# A minibinder against a Cognatishimia copper(I)-binding protein

The binder covers a patch of the copper(I)-binding protein from Cognatishimia where a long loop runs beside strands bearing hydrophobic side chains. Structures and effects on binding here all come from a prediction model, so they are plausible guesses, not measurements.

The target: MRLASLIALTAFLMAPPAFAEDDDHVAKIGEVRLLHGWARAPEEGSNSVQVFFEIEHNGATPATLVSVESEISQSANVMAASTKAGGTAVDLGAFPLTPGEDFDLGPETVFIRLNGVSAHLHEGDEIEVTVLIEPFGEVDLHVEILDHDANNHAHAGHNH

The starting binder: QDLPPDPEDFNPDDYDAEPGQAHEEDYEKDGIRYRAFFQVDRDGNVAYAVYRLDESISDYSPAAQTWYKFFQSMLRNQQ

Folding the sequences together gives this model.
């Protein structure tokens, strides 16, 4: 039996990597993971989009969320939600990420505001944002567009 | 989901806040000690959260616990 080379060819074709189905929902850069990106569709007449994701910092290196960019927007800010009814969200600027802790962006806490959005976005669309985390670098995150009054990333109706 | 009750006696305008910096102030009302965290942007908008010092952070809502983490992280970075 001469044919270890046939076995090597078979092994190359035996299975697609299972992680190919998961790469759109988890972004990794250095010691940080970004997960479950979602956004509220803009209300009629608005060109502003709120973006949310989970941040896990599993290392010991001090890190900072410096900026977020998107091809569909003119600019973006890291915002703190107002705790007062009818209040205006607060621009935080760059945000330090505590080593070993998780930070969950959400509509009642901290979120990304994309400004001057040029695209027509509907529930079920996906966009990409680029997140800069120093000292590790930039990472792309896929973001699912939900309804304008959504409060969380619902898994109902999604198959992964 | 709910933050602590909005204490009517906490007014961030009473403090000399520098835009872009997080602040921490302790105060007392009706025998209860509170810790307020707040930040003002350059347009004068205010984010704040208020906690009772006689309670554990773990007794608050998930959103309130997230706010505590954010303010602690911001304060540590600027000190």
């Amino acid at each position: 039996m001469r044919l270890a080379s046939l076995i090597a060819l078979t092994a190359f074709l035996m299975a697609p990597p299972a992680f190919a189905e998961d790469d759109d929902h988890v972004a990794k850069i250095g010691e940080v993971r970004l997960l479950h990106g979602w956004a509220r569709a803009p209300e009629e007449g608005s060109n502003s989009v709120q973006v949310f994701f989970e941040i896990e910092h599993n290392g010991a290196t001090p890190a900072t969320l410096v900026s977020v960019e998107s091809e569909i927007s003119q600019s973006a800010n890291v915002m703190a939600a107002s705790t007062k009814a009818g209040g205006t969200a607060v621009d935080l600027g760059a945000f330090p990420l505590t080593p070993g802790e998780d930070f969950d962006l959400g509509p009642e806490t901290v979120f990304i505001r994309l400004n001057g959005v040029s695209a027509h976005l509907h529930e079920g669309d996906e966009i990409e944002v680029t997140v800069l985390i120093e000292p590790f670098g930039e990472v792309d995150l896929h973001v699912e567009i939900l309804d304008h009054d959504a409060n969380n990333h619902a898994h109902a109706g999604h198959n992964h | 989901q709910d933050l602590p009750p909005d204490p009517e006696d906490f007014n961030p305008d009473d403090y000399d806040a520098e835009p872009g910096q997080a602040h921490e102030e302790d105060y007392e009302k009706d025998g209860i000690r509170y810790r307020a965290f707040f930040q003002v942007d350059r347009d004068g908008n205010v984010a704040y959260a208020v906690y009772r010092l006689d309670e554990s952070i773990s007794d608050y809502s998930p959103a309130a616990q997230t706010w505590y983490k954010f303010f602690q992280s911001m304060l540590r970075n600027q000190q």

The binder's strands meet the target loop from Thr83 to Leu92, while its helix lies across target Phe95, Pro96, Phe103 and Val110. Each trial edits the running best and is compared with it. Edited residues are always the binder's.

## The strands and the helix

What do Gln39Phe and Asp41Arg do together? Gln39 grazes target Val90 and Leu92, while Asp41 rests against Val90 and Asp91 and hydrogen-bonds to the latter's backbone. Predicted binding is weaker. The model cannot place this variant reliably; a long, positive arginine may be unable to reproduce the aspartate's bond, though either edit could be responsible.

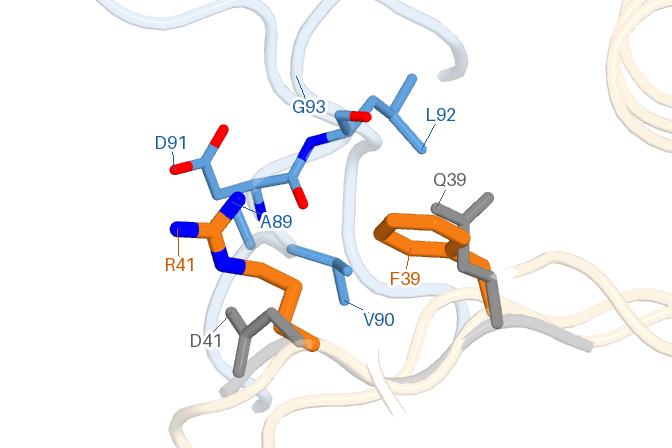
Asp41Arg and Gln39Phe overlaid on the earlier pose near target Val90, Asp91 and Leu92, with old side chains gray, new ones orange and target residues blue. Each close-up shows one of several predicted models, with close polar atoms joined by dashes; some don't hold up in repeat predictions, and the text doesn't count them.

How does Leu3Asp fare with Trp67Thr? Leu3 touches target Thr83. Trp67 lies against target Ala80, Ala81 and Thr109 and hydrogen-bonds to the Glu108 backbone. The pair is predicted to be harmful. The binder's position becomes uncertain, plausibly because threonine cannot cover the surface that a tryptophan ring does.

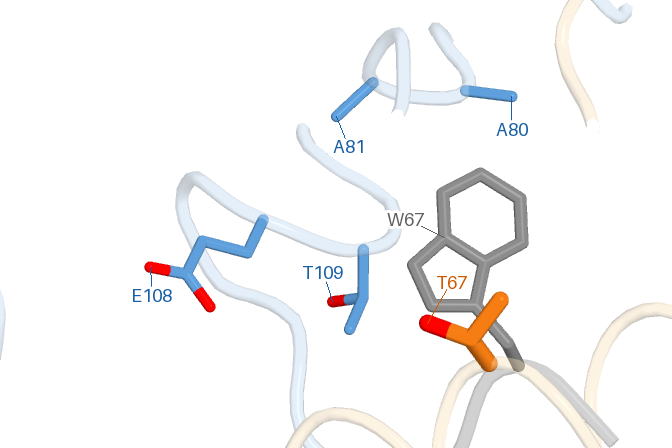
Trp67Thr beside target Ala80, Ala81, Glu108 and Thr109.

What about Arg76Val, where the arginine hydrogen-bonds to target Thr98? The edit is predicted to be neutral and is not kept. Valine makes no lasting contact, and binder Tyr48 loses its backbone bond to target Thr83, so neither bond appears essential.

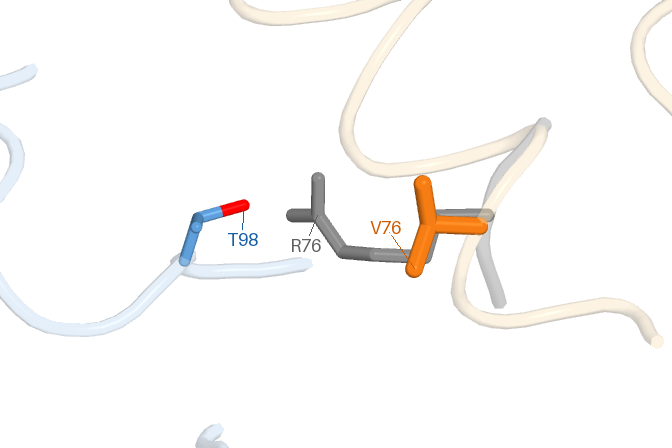
Arg76Val near target Thr98.

What follows from Asn45Lys with Lys69Arg? Asn45 touches target Thr88, while Lys69 leans on target Phe103 and hydrogen-bonds to the Asp102 backbone. The variant comes out behind in the prediction. No dependable pose emerges to show whether the added charge at 45 or the broader tip at 69 is responsible.

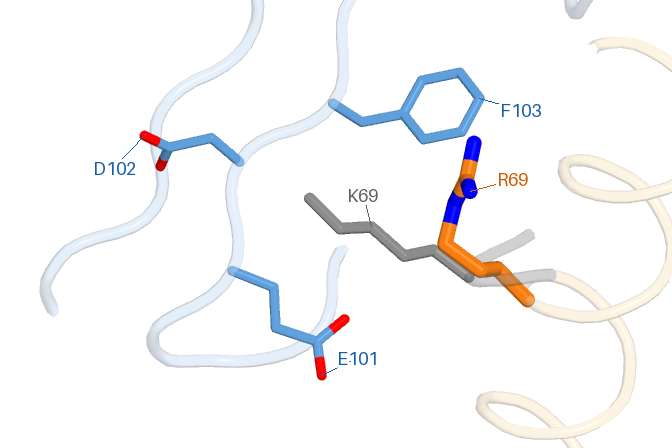
Lys69Arg by target Glu101, Asp102 and Phe103.

## The third strand and its neighbors

How do Asn45Phe and Met74Glu affect the design? Asn45 meets target Thr88, and Met74 sits against target Phe95 and Pro96. Predicted binding is much weaker. The pose is unresolved, but a charge against that nonpolar surface is likely to be costly, and the ring at 45 may add to the damage.

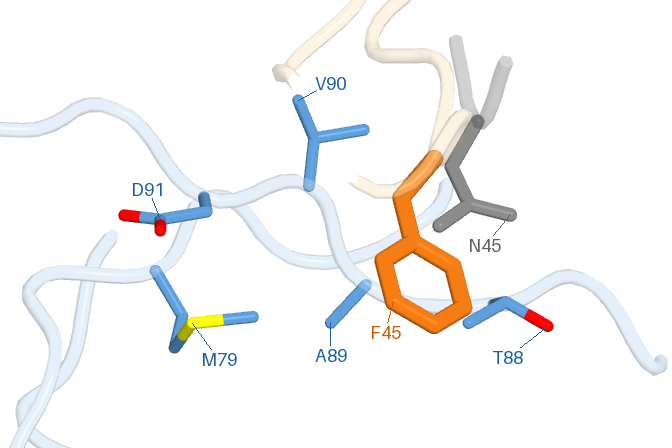
Asn45Phe overlaid on the earlier pose near target Thr88, Ala89 and Val90.

And Gln1Arg with Asn45Tyr? Gln1 only brushes target Glu108, and Asn45 again starts against target Thr88. These edits are predicted to diminish binding. Neither new side chain holds a contact. Binder Asp6 gains a salt bridge to target Lys84, and binder Val46 and Thr66 gain contacts, but Asp41 and Ala47 leave target Val90, suggesting a less favorable seating of the strands.

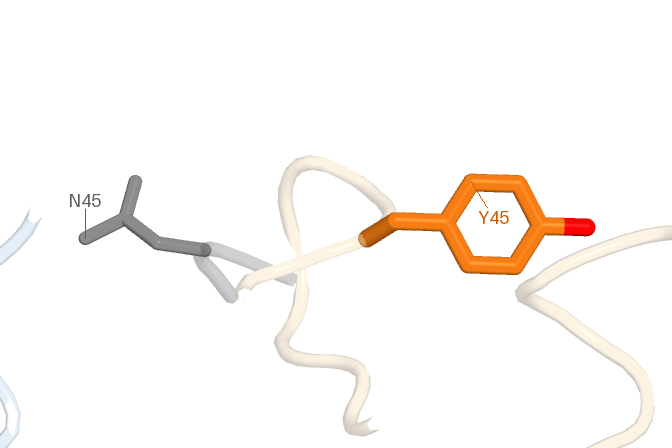
Asn45Tyr with the old binder overlaid on the new pose and no target residue near enough to draw.

What happens with Asp41Gln and Phe70Leu? Asp41 bonds to the target's Asp91 backbone, and Phe70 nestles among target Phe95, Phe103, Thr109 and Val110. The combination is predicted to be strongly deleterious. With no trustworthy pose, the cause is unclear; glutamine may lose the backbone bond, or leucine may fit the hydrophobic patch poorly.

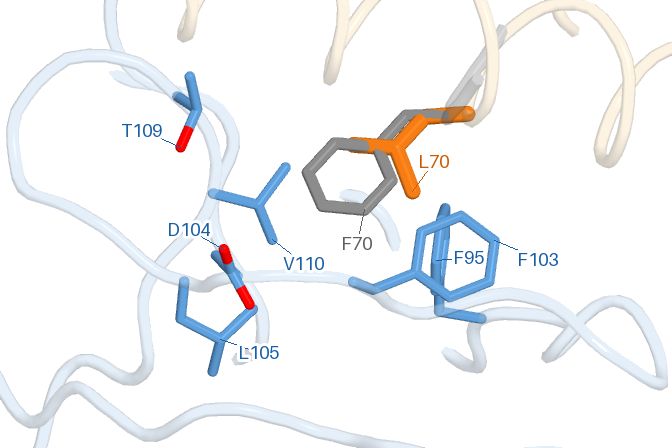
Phe70Leu overlaid on the earlier pose among target Phe95, Phe103, Thr109 and Val110.

Where do Leu3Phe and Tyr48Leu lead? Leu3 touches target Thr83, while Tyr48 bonds to Thr83 through its own backbone and rests against target Lys84. The pair is predicted to be harmless, and the running best stands. Phe3 finds no steady partner, but Leu48 keeps the bond, which needs no particular side chain. Gains and losses elsewhere, mostly along the helix, seem to balance.

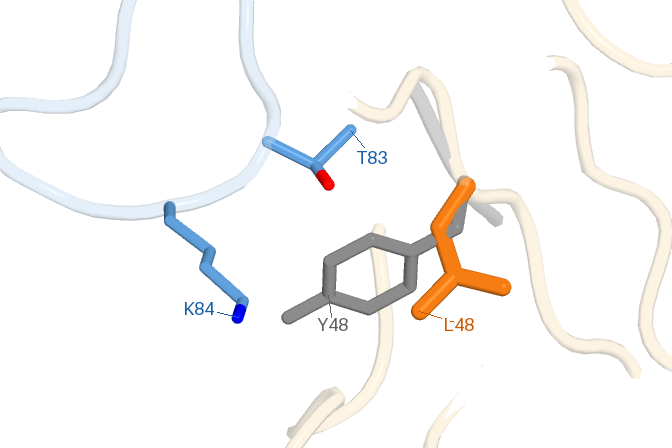
Tyr48Leu next to target Thr83 and Lys84.

What comes of Asp41Glu with Asn45Asp? The original residues meet target Val90, Asp91 and Thr88. This variant falls behind in the prediction. Its placement is uncertain; glutamate may be too long for the backbone bond, or extra negative charge may be unwelcome near target Asp91.

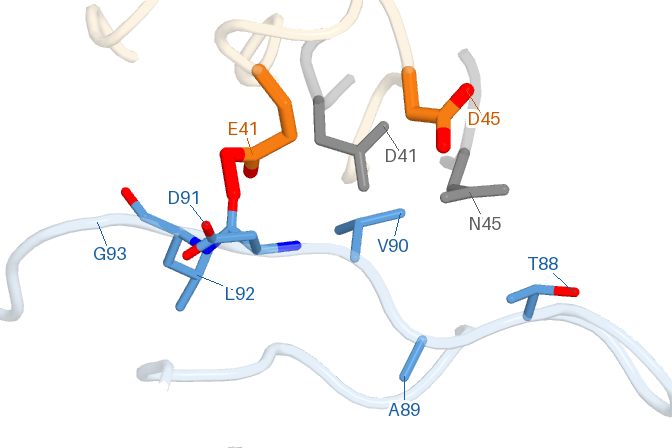
Asp41Glu and Asn45Asp along target Thr88 to Gly93.

## The second strand, opening loop and helix

What does Gln39Tyr do, given that the glutamine only skims target Val90 and Leu92? Predicted binding is much stronger, and this becomes the running best. Tyr39 settles against both residues and hydrogen-bonds to the Leu92 backbone. Its ring probably covers the nonpolar side chains while its hydroxyl secures the loop.

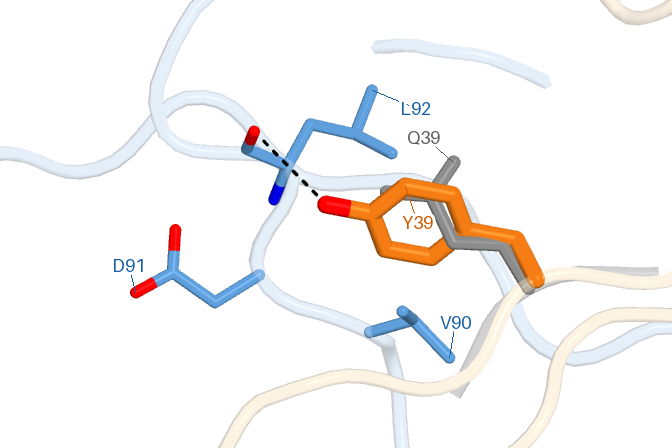
Gln39Tyr beside target Val90, Asp91 and Leu92.

How does Asp6Phe do alongside Ala63Leu? Asp6 has no regular target partner, and Ala63 lightly touches target Glu108 and Thr109. The pair is predicted to boost binding and is carried forward. Phe6 reaches target Thr83 and Leu63 presses against Glu108, although binder Ala47 leaves target Val90. Either larger side chain may help by burying more surface.

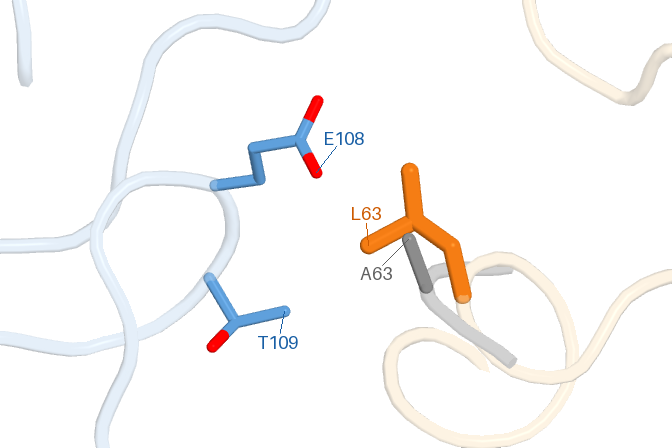
Ala63Leu near target Glu108 and Thr109.

What is the effect of Ala49Val, where the alanine makes no consistent target contact? Predicted binding is about the same, so the edit is dropped. Val49 and binder Leu3 touch target Thr83, and binder Ala47 regains target Val90. Evidently, added contacts need not improve the prediction.

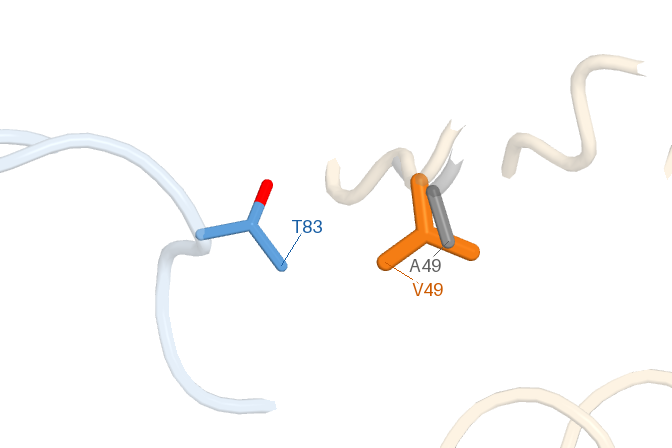
Ala49Val by target Thr83.

What about Glu55Arg with Phe70Val? Glu55 has no steady target contact, while Phe70 now touches target Leu92, Phe95, Phe103 and Val110. The variant comes out ahead in the prediction and becomes the running best. Val70 keeps all but Leu92, Arg55 finds no partner, and binder Lys69 slips off target Phe103. The contacts do not explain the gain, but they suggest that position 70 can manage without a ring.

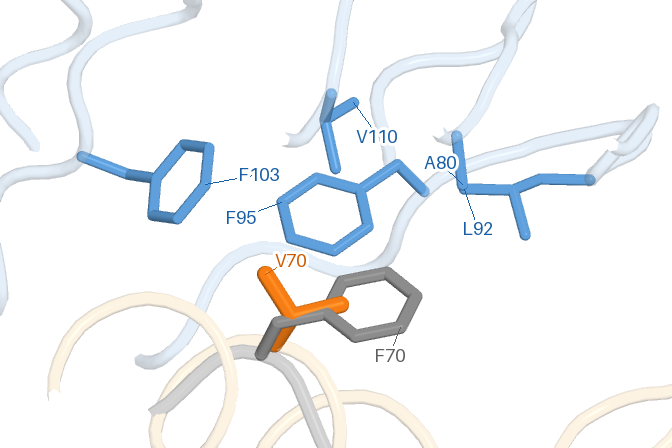
Phe70Val among target Leu92, Phe95, Phe103 and Val110.

## Along the target's long loop

How does Asn45Trp fare by itself? Asn45 now lies against target Thr88 and Val90. The edit is predicted to be very harmful. Trp45 meets target Lys84 instead, and binder Val46 bonds to target Ser82 and Thr83. Binder Phe6 loses Thr83, and Tyr39 loses the bonds it has been making to the target's Asp91 and Leu92 backbone. The bulky ring apparently shifts the strands along the loop.

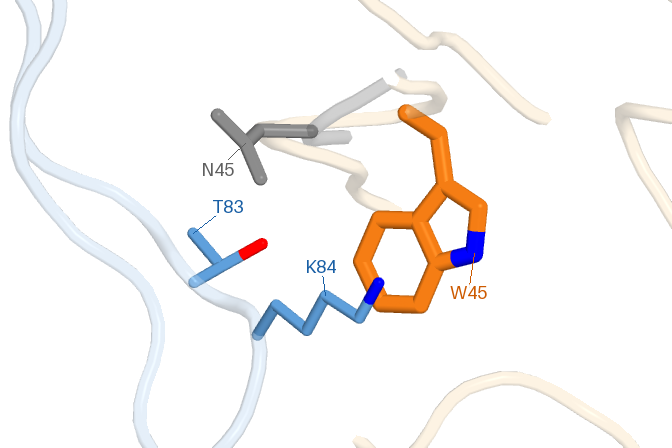
Asn45Trp near target Thr83 and Lys84, with the old binder overlaid on the new pose.

What does Phe10Met change, when the phenylalanine just brushes target Lys84? It is predicted to diminish binding. Met10 holds no target contact, and binder Phe6 comes away from target Thr83. The ring at 10 may help to support the binder's opening loop.

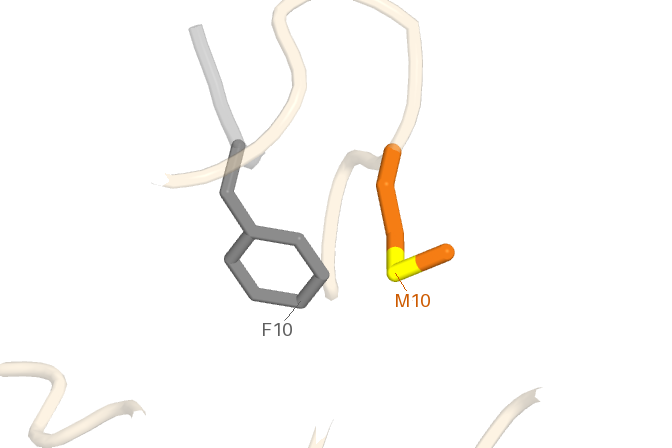
Phe10Met with the old binder overlaid on the new pose and no target residue within drawing range.

What results from Phe6Leu with Tyr39Ile? Phe6 touches target Thr83, while Tyr39 covers target Val90 and Leu92 and bonds to the Asp91 and Leu92 backbone. Predicted binding is weaker. Leu6 loses contact, and Ile39 keeps only Val90. Binder Gly20 and Ala47 gain contacts, but Asp41 and Asn45 leave Val90, and Asp41 loses its bond. The missing tyrosine hydroxyl is a likely contributor.

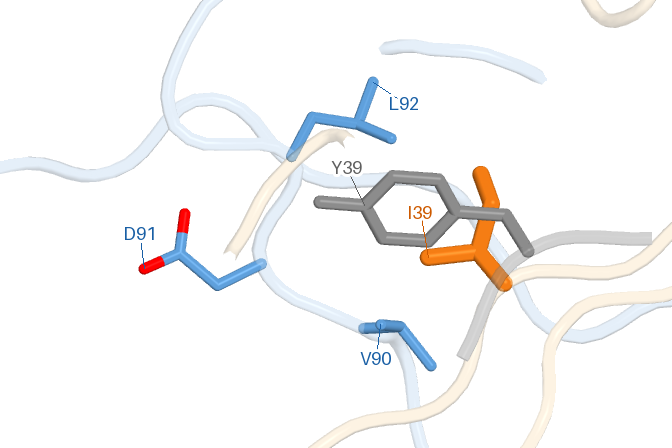
Tyr39Ile beside target Val90, Asp91 and Leu92.

## The interface as a whole

The best design carries Asp6Phe, Gln39Tyr, Glu55Arg, Ala63Leu and Phe70Val. Its interface is confidently modelled, and its predicted binding is much stronger than the starting binder's.

Its sequence: QDLPPFPEDFNPDDYDAEPGQAHEEDYEKDGIRYRAFFYVDRDGNVAYAVYRLDRSISDYSPLAQTWYKVFQSMLRNQQ

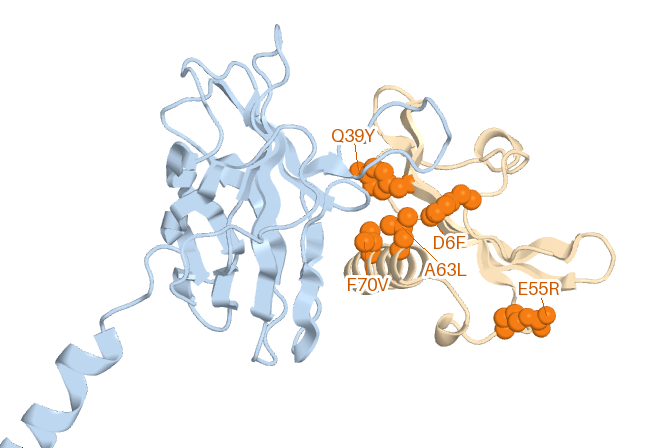
The final complex, with the target pale blue, the binder pale orange and side chains that differ from the start as orange spheres.

What does this target want from a binder? The predictions most clearly favor tyrosine at 39, combining nonpolar cover for target Val90 and Leu92 with hydrogen bonding to the loop's backbone. Nearby, they favor keeping the short, polar Asp41 and Asn45. Every variant replacing either falls behind, though only Asn45Trp is tested alone.

On the helix, the favored design keeps Trp67 against target Ala80 and Ala81, with nonpolar residues at 70 and 74 facing the patch formed by target Phe95, Pro96, Phe103 and Val110. Phe6 and Leu63 help as a pair, and Phe10 appears worth retaining, while positions 48, 49 and 76 seem more tolerant. The predictions argue against a bulky ring at 45 and, less certainly, against shrinking Trp67 or putting a charge at 74.